Biochemist: The target is an anti-sigma factor antagonist from Bacteroidota, possibly one domain of it: MKVTITDHEDISVVEVSGDIDSKTAPEFEKNARLATDKSQKIAIDLTAVGFMSSAGLRVLLMVYRNIKGQNGKVVLVGVSEDIQDVMSTTGFINFFTIVDKLDEALVILKQD

The starting design is a 72-residue minibinder: PISRERLIELFERLMRVLLRRFPGNENEQDVLEFFQDLFEVMADENGDGDGDFEFTEEDEEIFRRIFRRLSQ

Structure prediction before any mutation:
Amino acid sequence: MKVTITDHEDISVVEVSGDIDSKTAPEFEKNARLATDKSQKIAIDLTAVGFMSSAGLRVLLMVYRNIKGQNGKVVLVGVSEDIQDVMSTTGFINFFTIVDKLDEALVILKQD
Amino acid sequence: PISRERLIELFERLMRVLLRRFPGNENEQDVLEFFQDLFEVMADENGDGDGDFEFTEEDEEIFRRIFRRLSQ
């Protein structure tokens, strides 16, 4: 699993590739915290993520709480149908804006 | 407030979806921690932030038994 943070003006983009499981979630969390520490506008690009365990979902929940506490905004990009299914079961999906492409997320985040 | 029976039902539904979509890669502690954190956020969103939704040892034991039964 690899995580990259790229800045687009005041927006931080956290791009993840590979599986997010119990072994890799700590690295995902570390980078997500770095992004939320420096920006109130976050895009998390999951286009290259095929698998996310409950440990990974917990990191998304942490991002939501941190950004909500800052009155910021988070957009998820490229969430697979399997991952969306898990999020929908509990209503967790309703906490997020989900788009297919990074460009769409950047438009949404710039509007604020 | 959410009843204990409804909580158990939600946990079981979550477990069934996780095991169907991502078989073989969940451990018991990670699932319990996620469910507890998720429930705390959902309580906060509904204005029930009085902190009375901590899981008891009995709740955790029930959730662990459900996890083991479904993970066989």

Where do they meet?

Structural biologist: Two binder helices and their connecting loop cover a hydrophobic patch including the target's Leu57, Leu61, Val86, Phe92 and Phe95. Around it lie basic Arg58, Arg65 and Lys68, acidic Asp82 and Asp85, and polar Ser53 and Ser54. All structures and binding effects here are predictions from computer models, not measurements.

Biochemist: What does the first step, R13T+D37W, do?

Structural biologist: Predicted affinity is about unchanged, so we keep the starting design. Binder position 13 only grazes the target's Thr89 either way. Trp37 lies against the target's Arg58, Leu61 and Met62, but the binder's Asp37 and Glu33 salt bridges to Arg58 disappear, perhaps cancelling the gain.

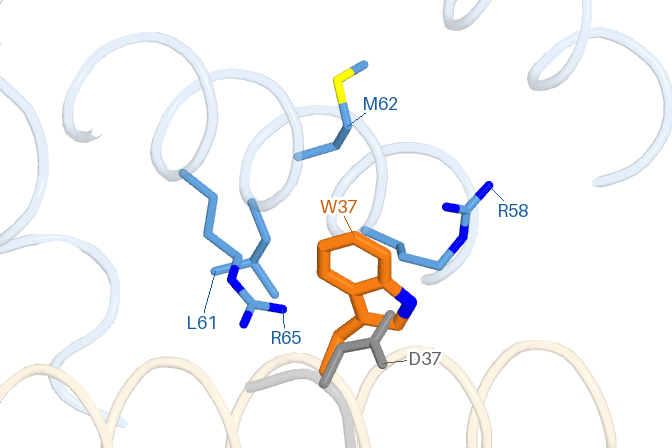
D37W beside target Arg58, Leu61 and Met62, with the old side chain gray, the new one orange and target residues blue. Here and below, any dashes link polar atoms that lie close in one sampled model; a bond that most other predictions lack is treated as absent in the text.

Biochemist: And R21Y+E45I?

Structural biologist: The predicted effect is neutral, and neither stays. Binder Tyr21 replaces salt bridges to the target's Asp82 and Asp85 with packing and a hydrogen bond to Asp85. Ile45 still touches target Phe95 but cannot bond to Tyr64 or Lys68. Those polar links look replaceable.

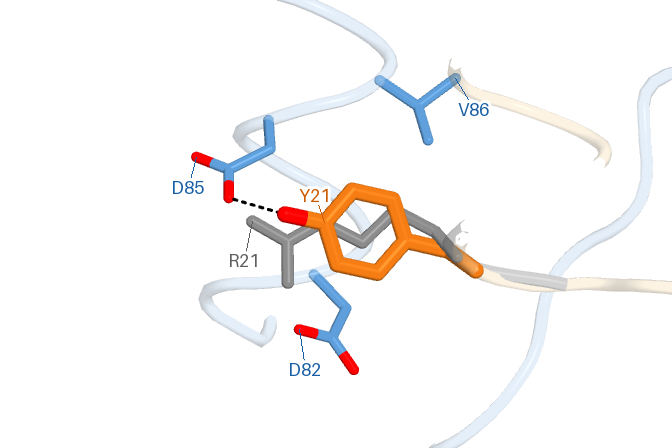
R21Y near target Asp82, Asp85 and Val86.

Biochemist: What about L14G+V41L?

Structural biologist: This is a better predicted binder and becomes the best design so far. Leu41, in the binder's second helix, meets the target's Tyr64, Arg65 and Phe95, as valine did. Gly14, in the first helix, largely gives up target Thr90, which binder Phe35 now reaches. Removing bulk may let the helices settle differently, though either mutation could be responsible.

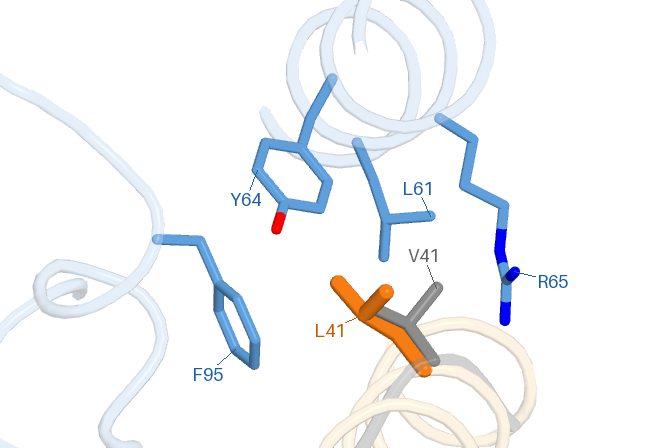
V41L among target Leu61, Tyr64, Arg65 and Phe95.

Biochemist: Building on that, R13Y+F22A?

Structural biologist: Predicted affinity hardly moves, so both are dropped. Binder Tyr13 rests on the target's Thr89, while Ala22, in the loop, keeps target Phe51 but loses Asp82 and Ile83. The large ring may be dispensable, or tyrosine may compensate.

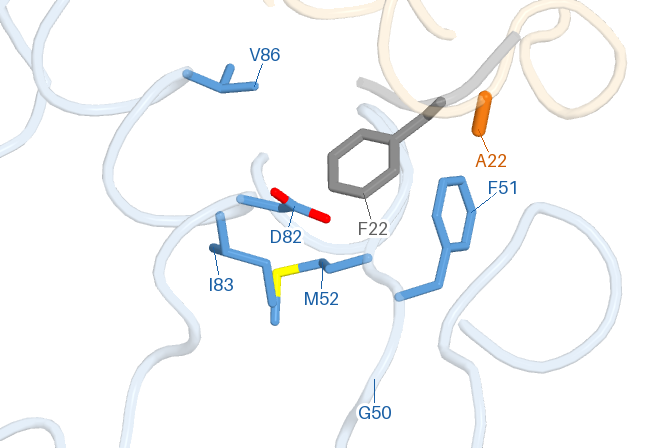
F22A near target Phe51, Asp82 and Ile83.

Biochemist: How does F22L+M42R fare?

Structural biologist: The predicted effect is negative. Binder Leu22 retains only the target's Phe51. Arg42 loses target Gly91 and puts a charge against Phe95, where methionine seems better suited. Binder backbone hydrogen bonds to target Ser54 also go.

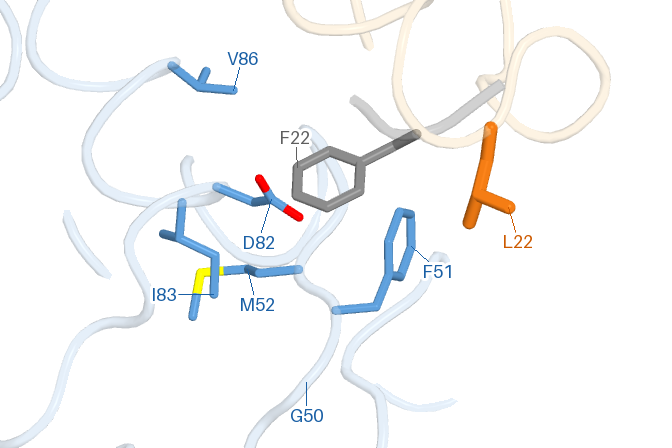
F22L beside target Phe51, Asp82 and Ile83.

Biochemist: Then F34E+L38F?

Structural biologist: Predicted affinity is far lower, and the model cannot place the binder reliably. Previously, binder Phe34 and Leu38 covered the target's Leu61 and Phe92, with Phe34 also reaching Leu57. Burying a carboxylate there should be costly, and a ring at 38 might crowd the site, but their effects cannot be separated.

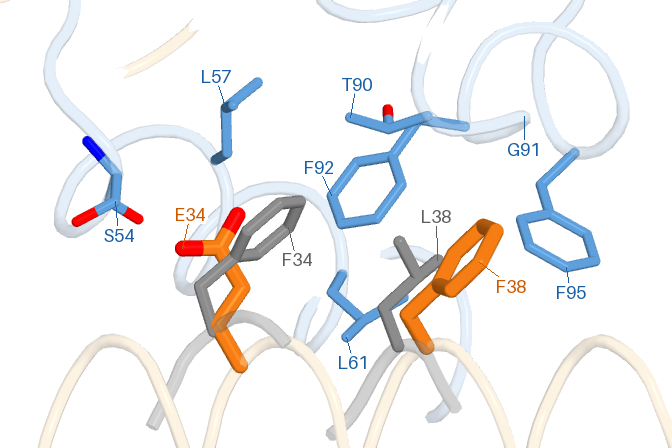
F34E+L38F with target Leu57, Leu61 and Phe92.

Biochemist: What happens with L18V+L38H?

Structural biologist: They give a poorer predicted binder. Binder Val18 still touches the target's Val86. His38 hydrogen-bonds to the backbone of target Thr90 and meets Phe92 and Phe95, but leaves Leu61. That bond may not repay burying a polar ring.

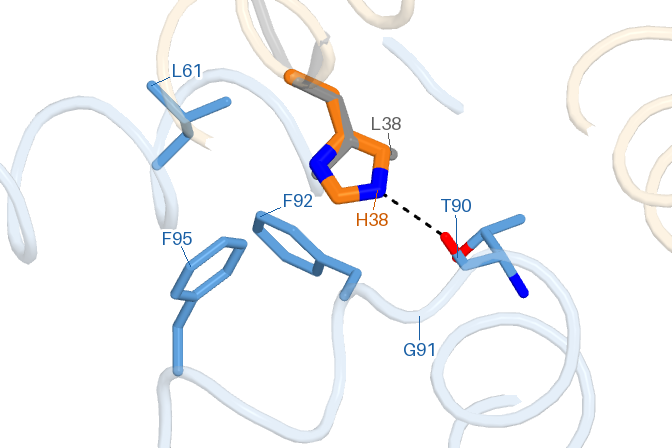
L38H among target Leu61, Thr90, Phe92 and Phe95.

Biochemist: And L10M+F22L?

Structural biologist: Predicted affinity is higher, making this the best design so far. Binder Leu10 only skimmed the target's Thr89, whereas the longer, flexible Met10 settles on Thr90. Leu22 again keeps just target Phe51, and binder Arg21 loses its salt bridges. Since F22L appears in both a gain and a loss, its partner mutations probably make the difference.

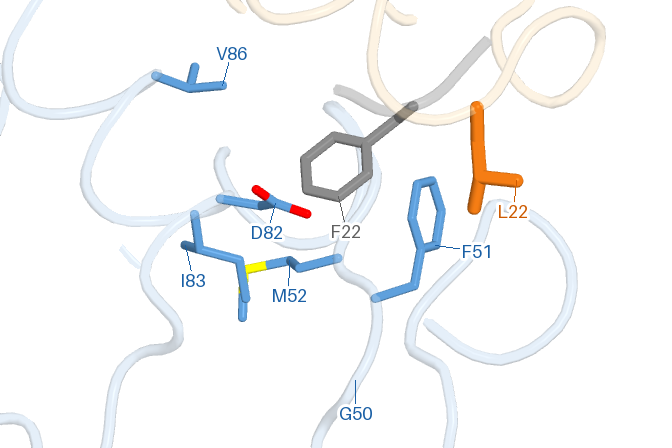
F22L with target Phe51, Ile83 and Val86.

Biochemist: Next, E26D+E45F?

Structural biologist: There is no clear change in predicted affinity, so neither is kept. In the binder's loop, Asp26 preserves glutamate's hydrogen bonds to the side chain and backbone of target Ser54. Phe45 keeps target Phe95 while giving up Tyr64 and Lys68, again suggesting a tolerant position.

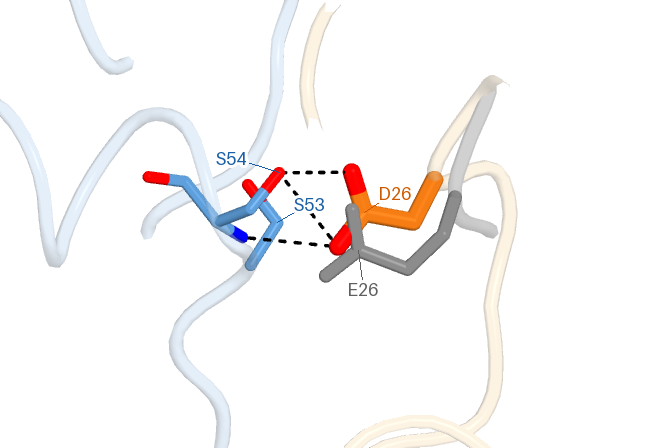
E26D beside target Ser53 and Ser54.

Biochemist: What of G14R+E33G?

Structural biologist: The predicted effect is strongly negative. Binder Arg14 hydrogen-bonds to the backbone of target Thr90, but its bulk may displace neighbors: Met10 loses Thr90, and Val17 loses target Asp85 and Val86. Gly33 gives up the salt bridge to target Arg58 and could also loosen the binder's helix.

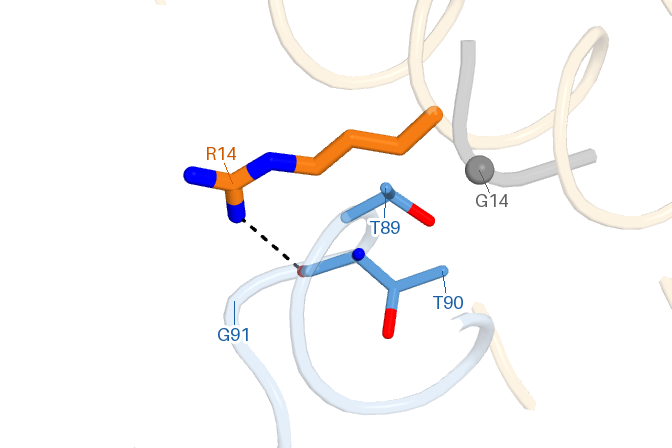
G14R near target Thr89, Thr90 and Gly91.

Biochemist: How about L18M+E26H?

Structural biologist: Predicted affinity is lower. Binder Met18 touches the target's Ser54 as well as Val86, but His26 finds no stable partner. Losing the carboxylate's hydrogen bonds to Ser54 is the likelier cause.

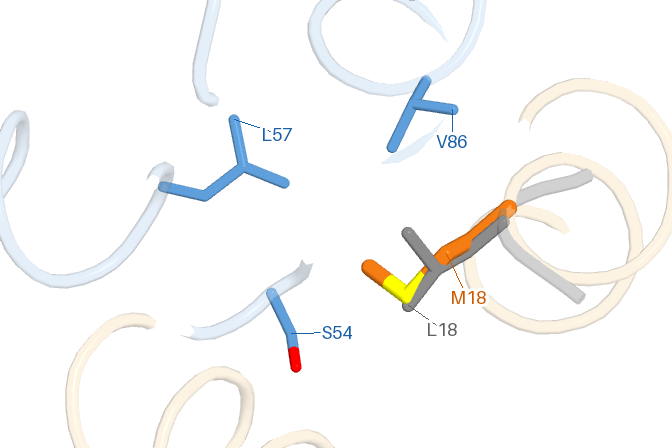
L18M near target Ser54, Leu57 and Val86.

Biochemist: And E26L+E33D?

Structural biologist: This is a poorer predicted binder. Binder Asp33 maintains the salt bridge to the target's Arg58, while Leu26, whose side chain cannot hydrogen-bond, leaves Ser53 and Ser54. That again points to a need for a carboxylate at 26.

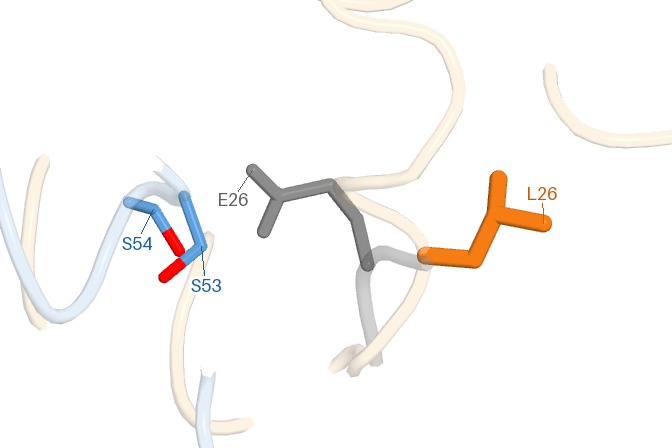
E26L beside target Ser53 and Ser54.

Biochemist: What does L18V+E33Q give?

Structural biologist: A negative predicted effect. Binder Gln33 touches the target's Arg58 without a salt bridge, and Val18 keeps target Val86. Both designs containing Val18 fare worse, perhaps because valine is shorter and less suited to a helix, but it is never tested alone.

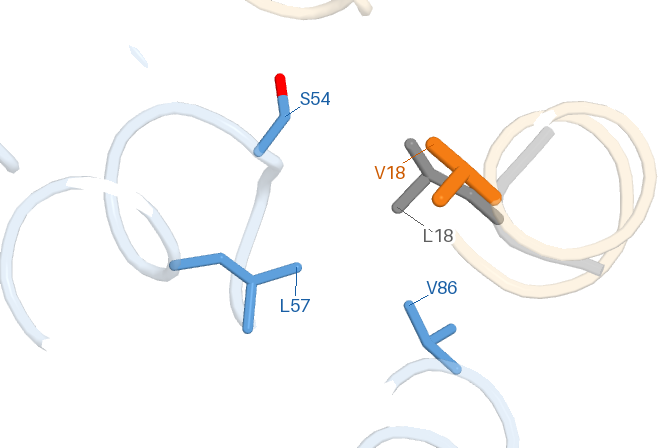
L18V near target Ser54, Leu57 and Val86.

Biochemist: Then F11E+V17R?

Structural biologist: Predicted affinity falls sharply. Binder Phe11 lay on the target's Thr90, and Val17 on Asp85, Val86 and Thr89. Neither charged replacement holds a lasting contact, and binder Met10 loses Thr90 too. This face of the first helix seems to need nonpolar packing.

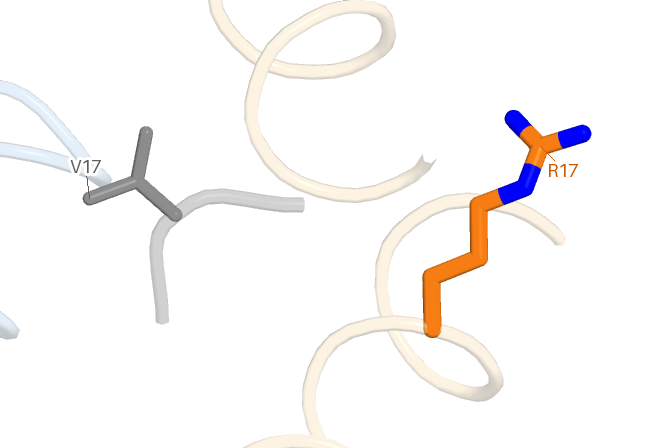
V17R, with the old binder laid onto the new pose and no target residue close enough to draw.

Biochemist: And N25D+E33A?

Structural biologist: The predicted effect is positive, so this becomes the best design so far. Binder Asp25 leaves the target's Phe51, Ala33 touches Arg58 without a salt bridge, and binder Leu18 gains target Ser54. These contacts hardly explain the improvement. Alanine favors helices, which may help, and the lost salt bridge alone now looks an unlikely explanation for the Gly33 and Gln33 results.

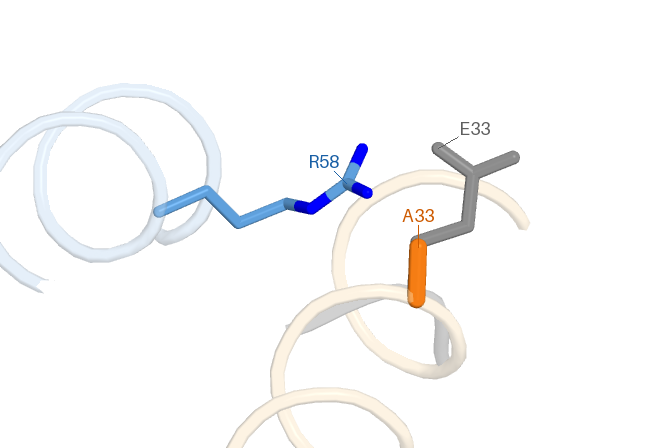
E33A beside target Arg58.

Biochemist: What about E26K+D37K?

Structural biologist: That makes a much poorer predicted binder. Binder Lys26 loses the target's Ser53 and Ser54. Lys37 still touches target Leu61, but trades the Arg58 salt bridge for a position near Arg65, where like charges probably repel.

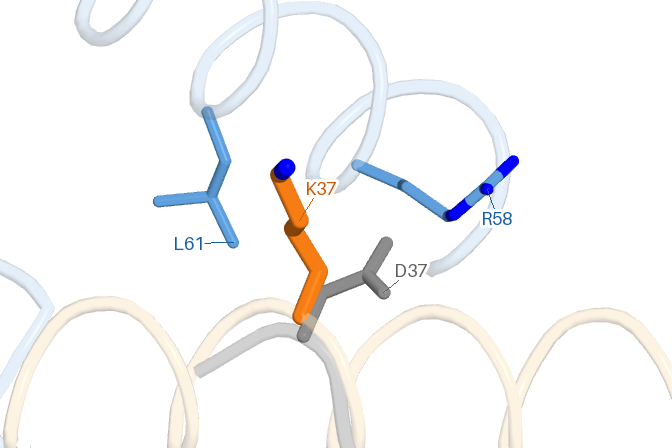
D37K near target Arg58 and Leu61.

Biochemist: Which design is best overall?

Structural biologist: The one carrying L10M+L14G+F22L+N25D+E33A+V41L, with a confidently modelled interface and far higher predicted affinity than the start: PISRERLIEMFERGMRVLLRRLPGDENEQDVLAFFQDLFELMADENGDGDGDFEFTEEDEEIFRRIFRRLSQ

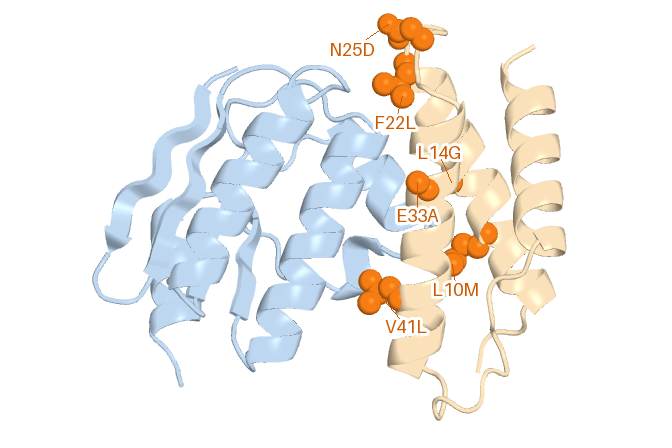
The final complex, with the target pale blue, the binder pale orange and side chains that differ from the start as orange spheres.

Biochemist: So what does this target want from a binder?

Structural biologist: The predictions favor a hydrophobic center, with binder Phe34, Leu38, Leu41 and Met42 covering the target's Leu57, Leu61, Phe92 and Phe95. On the first helix, they favor nonpolar Met10, Val17 and Leu18 against the target's Val86, Thr89 and Thr90, with Phe11 retained and little bulk at binder position 14.

They also favor glutamate or aspartate at binder position 26, hydrogen-bonding to target Ser54. Binder Asp37 suits target Arg58, though tryptophan appears tolerated, and the salt bridges from binder positions 21, 33 and 45 seem optional.

With the caution that every mutation comes paired with another, the predictions argue against charged or polar side chains on the hydrophobic patch, losing the carboxylate at 26, and positive charge facing the target's Arg58 and Arg65.